The target is a thioredoxin-dependent peroxiredoxin from Negativicoccus.

Target sequence: MANLEVGAQAPAFTAWADNGQTVTKDSLKGQKVILYFYPKDKTPGCTLEAQNFQRHIGDFQKLGYAVYGISRDDANSHQDFKAKEQLEFALLSDPQGQMCRDFGVLQTEDPSEKIARSTFVMDQQGVLTHIYHGVKPATHIQEILKDLQA

Starting minibinder: DKKIIKEAIKYVEELIEIFEEKDEFLVKNLKIVIEFLEKIDDKNDDDDDDDDDDEEDGEDLYEFLVEAIKEKKKNKKAYKLQKKILKLLKELLR

Folding the sequences together gives this model.
Amino acid sequence: MANLEVGAQAPAFTAWADNGQTVTKDSLKGQKVILYFYPKDKTPGCTLEAQNFQRHIGDFQKLGYAVYGISRDDANSHQDFKAKEQLEFALLSDPQGQMCRDFGVLQTEDPSEKIARSTFVMDQQGVLTHIYHGVKPATHIQEILKDLQA
Amino acid sequence: DKKIIKEAIKYVEELIEIFEEKDEFLVKNLKIVIEFLEKIDDKNDDDDDDDDDDEEDGEDLYEFLVEAIKEKKKNKKAYKLQKKILKLLKELLR
Repeated sequence: MANLEVGAQAPAFTAWADNGQTVTKDSLKGQKVILYFYPKDKTPGCTLEAQNFQRHIGDFQKLGYAVYGISRDDANSHQDFKAKEQLEFALLSDPQGQMCRDFGVLQTEDPSEKIARSTFVMDQQGVLTHIYHGVKPATHIQEILKDLQA
Repeated sequence: DKKIIKEAIKYVEELIEIFEEKDEFLVKNLKIVIEFLEKIDDKNDDDDDDDDDDEEDGEDLYEFLVEAIKEKKKNKKAYKLQKKILKLLKELLR
């Protein structure tokens, strides 16, 4: 049962970046982080969302945040996706879905266990400061920026 | 209907021409709309196993078009094209 609340520690995780490196919650300590979960590489909505994060990557960097996108696609798919869409931020692979389950983003009542588009913001100690469920690609990035600049 | 899809593609292409050297982000995302419409056109020939995903993707693109042209209202041609595209997209997603 995923019961994540603002102010709690994010779940521990291990995922593989598109560059082949392992990324864990512990490896991100000291860094403010945005984790956004998306259903699948190269679909229209996921491409729109990724391009919006990329368009604003400088804004997030000025606020001290690193952006990570998470899906169940493998690293090769992520490399192709980044090359096609000219994305510069890391994409993490969770092929077994464990990170997605622990963050509570899988639609478990659906046999496909499709990722529900969600975003989590962590501080430098891995504490969740913002949680967004059921986000819309067209407006989500502006929503996050407004909240983080407040 | 393939006729509705081809008409929508035509209007999106006209919108791309208006902004091609003026707004790279908008043009890039309008091309995603083209790719979606072409995908739907191919599926009308008897491939239906992802229809729920296409509806969600179409809704995401619909919302994109609504937001992306909001600040382009002074371009009357773009605004008219946007309305035509949204109407056709809404019919396709019904």

All structures and effects on binding described here were computed by a prediction model, and none was measured in a laboratory.

## Variant 1: D60A

D60A was predicted to be affinity-neutral. In the binder's third helix, D60 had rested against the target's G45 and P137 and formed a salt bridge with its R117. Alanine kept only the P137 contact, but the binder's E56 picked up R117 and its D57 gained a hydrogen bond to the backbone of G45. Those new interactions may have offset the loss. The starting design remained the parent sequence, the best so far and the basis for the next mutation.

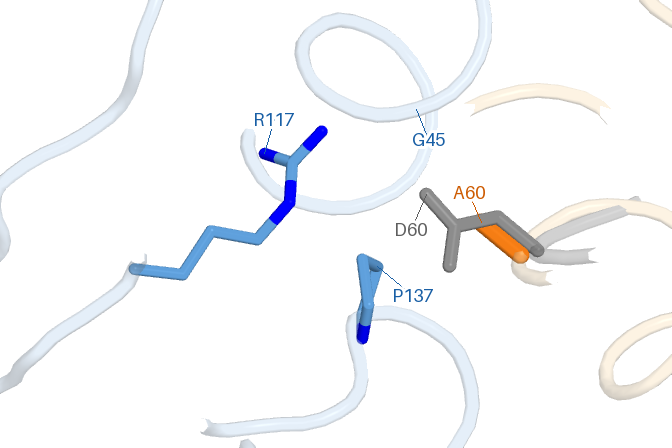
D60A beside the target's G45, R117 and P137, with the old side chain in gray, the new one in orange and target residues in blue. Each close-up shows one of several predicted models, with close polar atoms joined by dashes; the text follows the consensus of the predictions, so the two can differ.

## Variant 2: E35N

In a word, the prediction for E35N was neutral. E35, in the binder's second helix, had only grazed the target's K84, and the shorter, uncharged asparagine found no lasting partner. There was apparently little to lose by removing this glutamate, and the parent sequence stayed as it was.

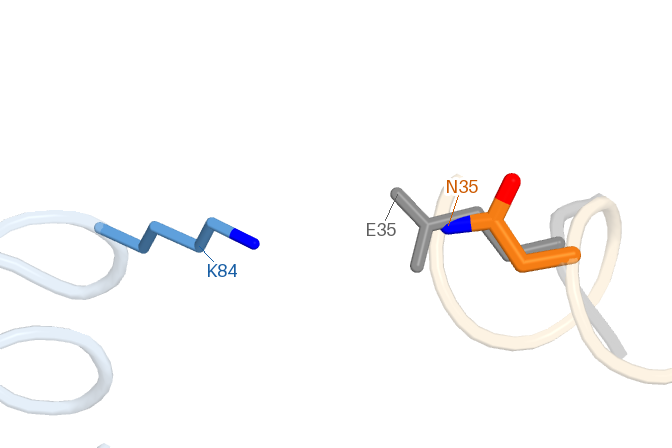
E35N shown with the target's K84.

## Variant 3: F25H

With F25H in the binder, predicted binding stayed flat. F25, in the second helix, had lain against the target's Q51, N52 and R55. Histidine still leaned on Q51 and R55 and added hydrogen bonds to N52 and R55. These polar target residues offer both a surface for a ring and partners for hydrogen bonding, so the exchange plausibly came out even. The mutation was not kept.

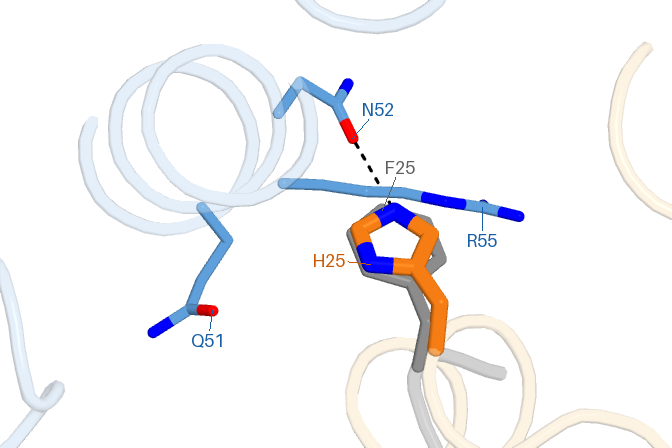
F25H shown with the target's Q51, N52 and R55.

## Variant 4: E35W

Relative to the parent sequence, E35W strengthened the predicted association with the target. Where glutamate had merely brushed K84, tryptophan spread across the target's K42, T43, P44 and T47, at the point where a loop runs into a helix. The binder's D57 also gained a hydrogen bond to the G45 backbone, while its D60 lost contact with G45 and its L61 with P44.

A broad indole ring suits the nonpolar surface presented by a proline, threonine methyl groups and the stem of a lysine. Since asparagine had achieved nothing here, the benefit probably came from covering that surface rather than from removing the charge. E35W was carried forward.

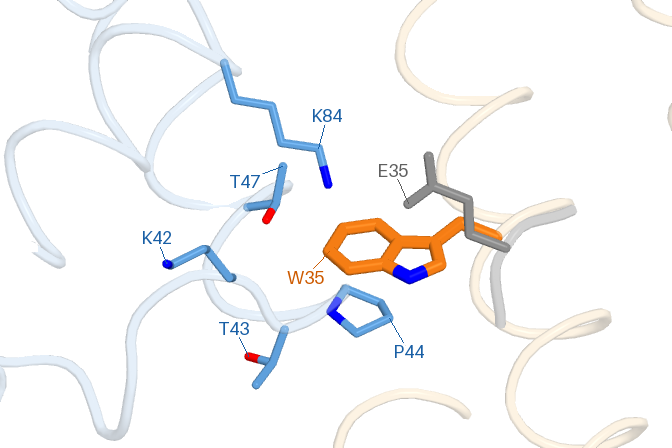
E35W shown with the target's K42, T43, P44, T47 and K84.

## Variant 5: F64L

F64L came out as strongly affinity-reducing in the prediction. F64, in the binder's third helix, had sat against the target's L48. With leucine there, the model could not place the binder with confidence, so no new contacts could be read. Leucine is also hydrophobic, which suggests that the reach or shape of the phenyl ring mattered, although that remained an inference. F64 was retained.

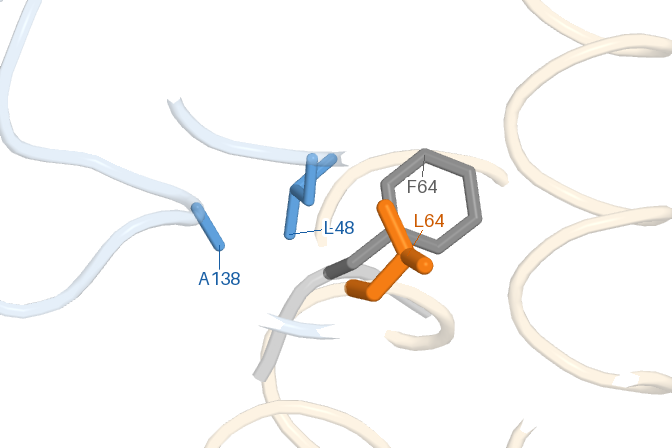
F64L shown with the target's L48 and A138.

## Variant 6: E56Y

The short verdict on E56Y was much worse predicted binding. E56, in the third helix, had formed a salt bridge with K114 in a target loop, whereas tyrosine made no persistent contact. The binder shifted, its D53 also lost K114, and its F25 and K28 came away from the target's Q51.

New contacts from the binder's I32, K39 and F64 to the target's L48, P44 and A138, respectively, did not compensate. The carboxylate may have helped hold the whole binder in position, which an uncharged ring could not do in the same way. The variant was discarded.

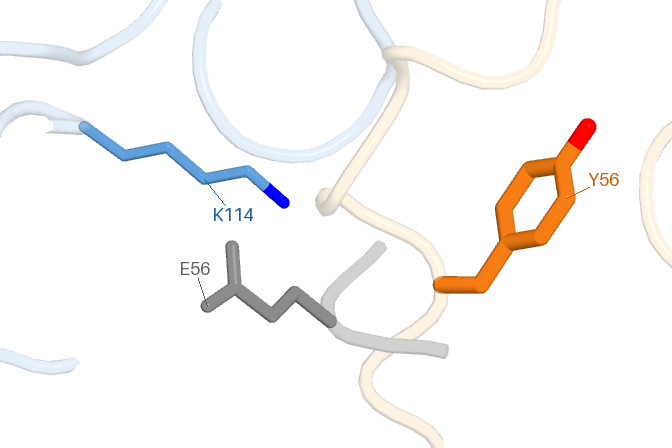
E56Y shown with the target's K114.

## Variant 7: K28R

When K28R was applied, computed binding held level. K28, in the binder's second helix, had both lain against the target's Q51 and hydrogen-bonded to it. Arginine kept the packing and made its hydrogen bond to the target's Q86 instead. Both side chains are long and flexible, with a positively charged tip, and either seemed adequate for this polar patch. The parent sequence kept its lysine.

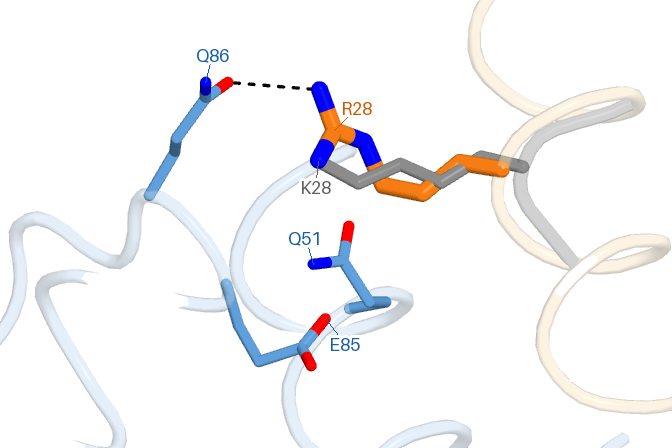
K28R shown with the target's Q51, E85 and Q86.

## Variant 8: D53E

Compared with the parent sequence, D53E left the modelled association essentially unaltered. D53, in the binder's third helix, had paired with the target's K114, and the longer glutamate paired with the target's K40 instead. With two loop lysines within reach, an acid here could apparently trade one salt bridge for another at little cost. The mutation was not adopted.

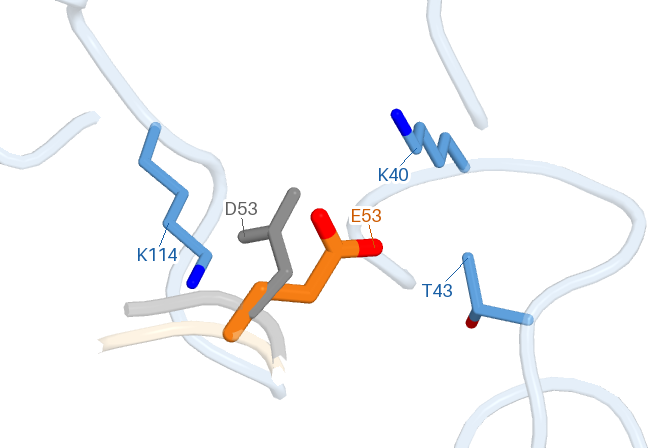
D53E shown with the target's K40, T43 and K114.

## Variant 9: N29Q

N29Q was predicted to be strongly affinity-enhancing. N29, in the second helix, had simply touched the target's L48. Glutamine preserved that contact and added hydrogen bonds to Q51 and N52 on the same target helix. The binder's I32 also gained contact with L48, while its F25 gave up N52.

The extra methylene probably let the amide reach its polar partners while the stem stayed against the leucine. Amides can both donate and accept hydrogen bonds, making glutamine a natural match for a glutamine and an asparagine. The parent sequence became E35W+N29Q.

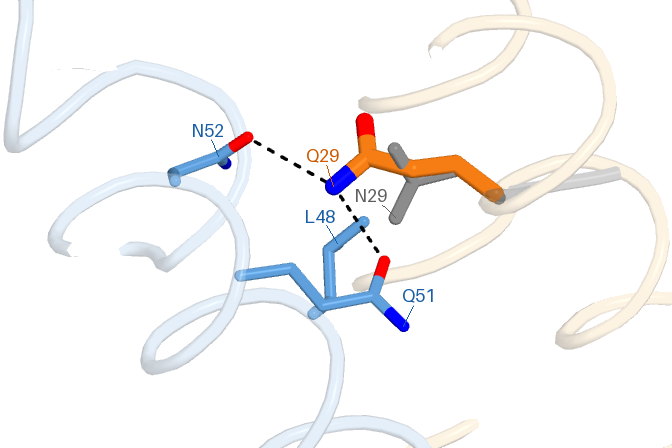
N29Q shown with the target's L48, Q51 and N52.

## Variant 10: F36I

Summed up briefly, F36I was far worse for predicted binding. Like the phenylalanine it replaced in the second helix, isoleucine touched the target's P44, but the binder moved. Its K28 lost contact with Q51, its Q29 lost the hydrogen bond to Q51, and its D53 lost the bridge to K114. Meanwhile its K39 settled against P44 and its F64 against A138.

Aromatic faces stack well on proline rings, and a smaller, branched side chain may have been unable to touch P44 without displacing the rest of the binder. F36 stayed.

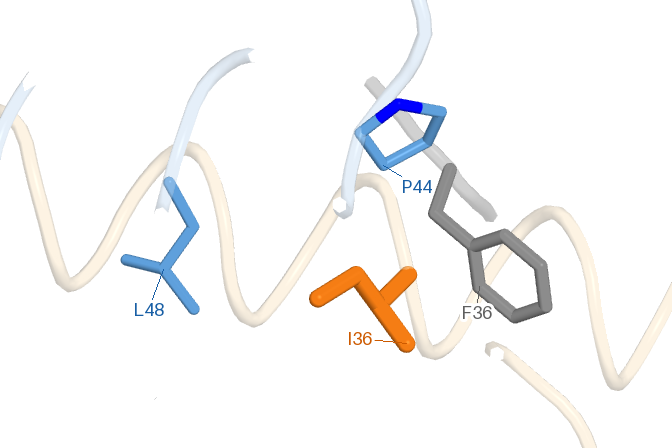
F36I shown with the target's P44 and L48.

## Variant 11: I32L

On introducing I32L, expected binding went neither up nor down. I32, in the binder's second helix, had contacted the target's P44, T47 and L48, and leucine kept the latter two. The binder's W35 lost T47, while its D53 gained a salt bridge to K40. This largely nonpolar patch seemed to tolerate either branching pattern, and the parent sequence was left alone.

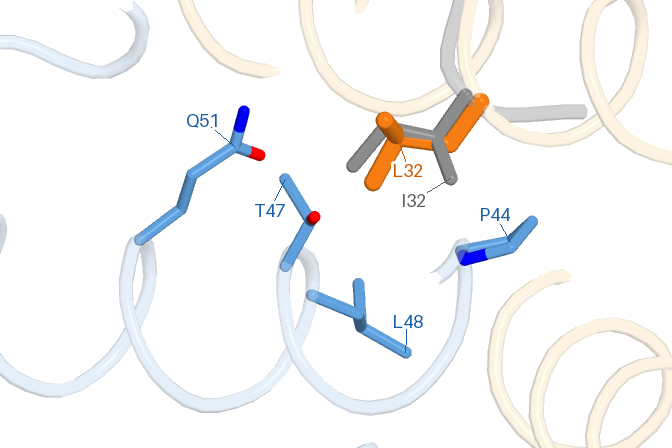
I32L shown with the target's P44, T47, L48 and Q51.

## Variant 12: E56A

Against the parent sequence, E56A greatly weakened the predicted association. Alanine gave up the salt bridge to the target's K114 and made no stable contact of its own. The binder's D57 lost both its contact with P44 and its hydrogen bond to the G45 backbone, and its Q29 no longer bonded to Q51. Gains by the binder's F25, I32 and K39, at N52, Q51 and P44 respectively, did not make up for this.

A small side chain and a bulky one had now both fared badly here, pointing to the missing negative charge as the likely common cause. E56 was kept.

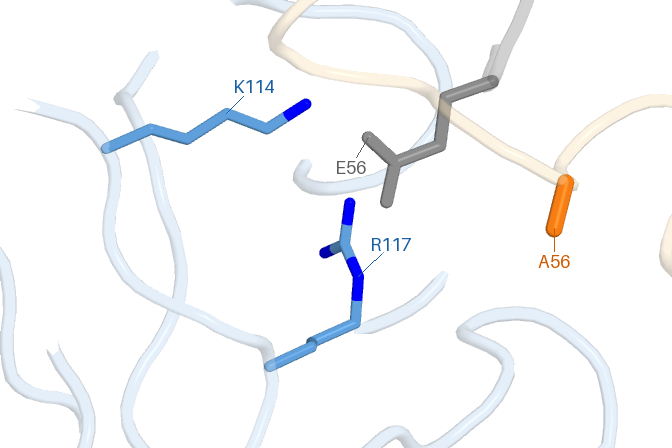
E56A shown with the target's K114 and R117.

## Variant 13: K28I

The prediction marked K28I as sharply affinity-reducing. Lysine had lain along the target's Q51, which isoleucine scarcely reached. The neighboring Q29 of the binder lost its hydrogen bond to Q51, although F25 regained N52. Given that arginine had been tolerated, position 28 appeared to need length, a charged tip or both, and isoleucine supplies neither. The variant was set aside.

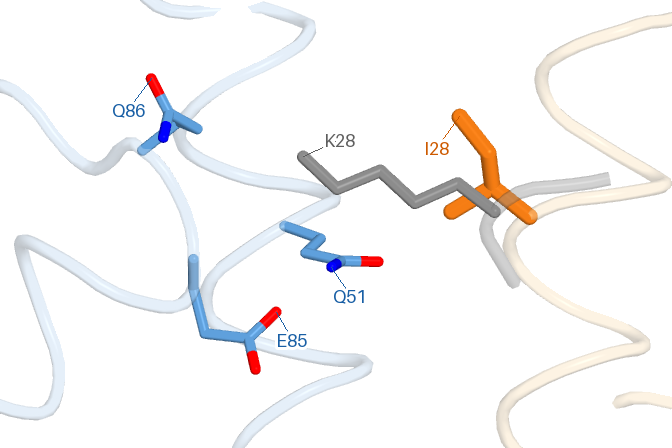
K28I shown with the target's Q51, E85 and Q86.

## Variant 14: F25Y

In one word, the predicted outcome of F25Y was worse. Phenylalanine had contacted the target's Q51 and R55, but tyrosine held only R55. The binder's K28 gained a hydrogen bond to Q86, while its Q29 again lost the one to Q51.

Polarity alone was an unlikely explanation, because histidine had been neutral, albeit before N29Q was present. The added length of the hydroxyl may instead have moved the ring and disturbed the arrangement around Q51. The parent sequence retained F25.

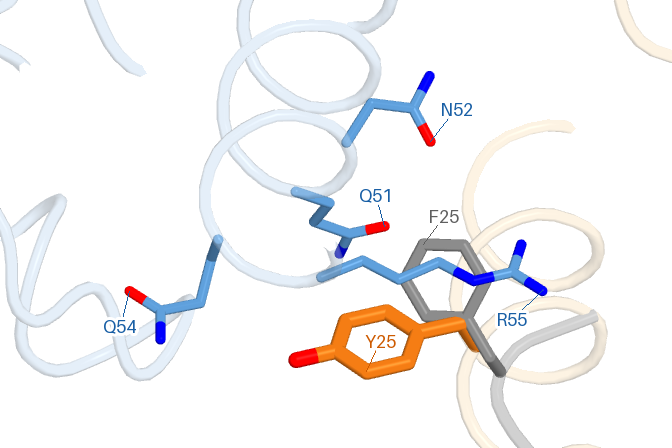
F25Y shown with the target's Q51, N52, Q54 and R55.

## Variant 15: D60I

Once D60I was applied, predicted binding went up. Aspartate had bridged to the target's R117 and touched P137. Isoleucine fitted against both G45 and P137, and the binder's E56 took over the salt bridge to R117.

The same handover had occurred with alanine, in the starting design and without a net gain, so it probably was not the whole explanation. Unlike alanine, isoleucine reached G45, and its larger hydrophobic side chain likely filled the space between glycine and proline better. The parent sequence became E35W+N29Q+D60I.

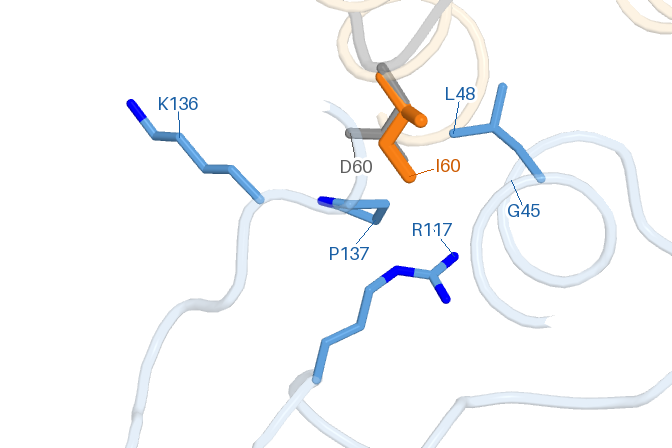
D60I shown with the target's G45, L48, R117, K136 and P137.

## Variant 16: F36R

Relative to the parent sequence, F36R weakened the computed association severely. Arginine still touched the target's P44, but the binder's Q29 lost L48 and its D53 lost the bridge to K114. New contacts appeared from the binder's K39 to P44 and from its D52 to K114.

As with isoleucine, merely touching the proline was not enough. A flexible, charged side chain presumably could not reproduce the support of a rigid phenyl ring, and the mutation was dropped.

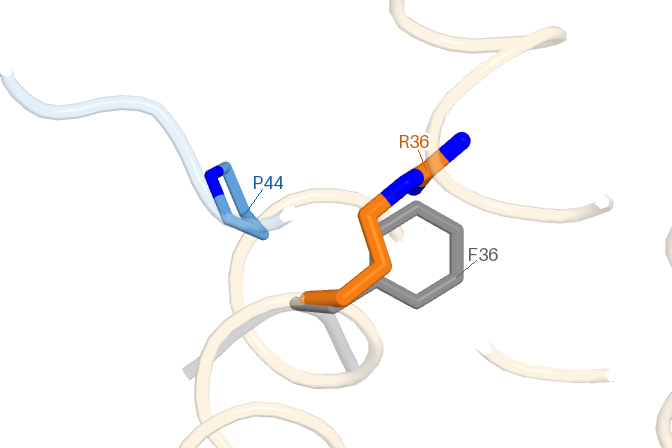
F36R shown with the target's P44.

## Variant 17: I32L

I32L, now tested with D60I present, was predicted to be affinity-neutral. Leucine again held the target's T47 and L48 while releasing P44, and the binder's W35 again lost T47. This time no new salt bridge appeared, so the contacts did not explain why those losses cost so little. Isoleucine remained in place.

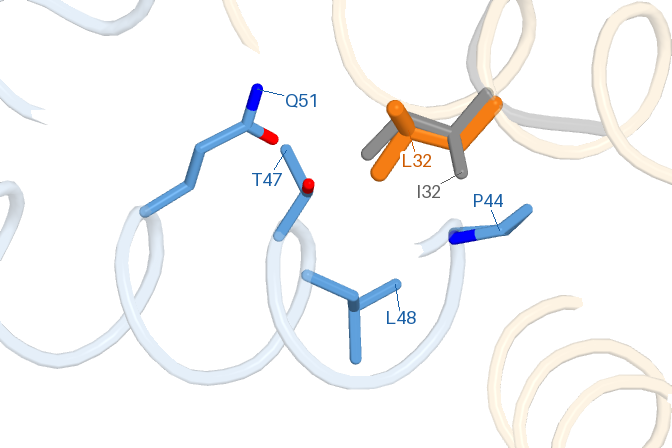
I32L shown with the target's P44, T47, L48 and Q51.

## The resulting design

The best design was N29Q+E35W+D60I. It was predicted to bind far better than the starting design, and its interface was modelled with confidence.

Final sequence: DKKIIKEAIKYVEELIEIFEEKDEFLVKQLKIVIWFLEKIDDKNDDDDDDDDDDEEDGEILYEFLVEAIKEKKKNKKAYKLQKKILKLLKELLR

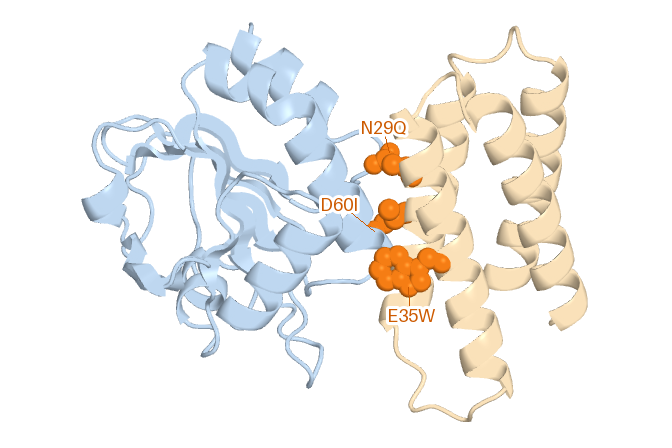
The whole final complex, with the target in pale blue, the binder in pale orange and the side chains that differ from the start as orange spheres.

## What this target wants

The predictions favored hydrophobic coverage of the target from K42 to L48. On the binder, that meant tryptophan at 35 across K42, T43, P44 and T47, phenylalanine at 36 against P44, and phenylalanine at 64 against L48. Isoleucine or leucine served at 32, and isoleucine at 60 covered G45 and P137.

Further along the target helix, they favored glutamine at binder position 29, hydrogen-bonded to Q51 and N52. Beside it, position 28 suited a long basic residue and position 25 suited phenylalanine, with arginine and histidine tolerated at these respective sites before N29Q was introduced. Facing the target's basic loops, the preference was for glutamate at 56, bridging K114 and R117, while either acid served at 53 near K40 and K114.

The changes to avoid, by these predictions, were removing the charge at 56, replacing the rings at 36 or 64 with nonaromatic side chains, and putting isoleucine at 28 or tyrosine at 25. Several of these also cost contacts elsewhere, notably the hydrogen bond from the binder's Q29 to the target's Q51, so the favored mutations were those that added contact while leaving the rest of the interface largely in place.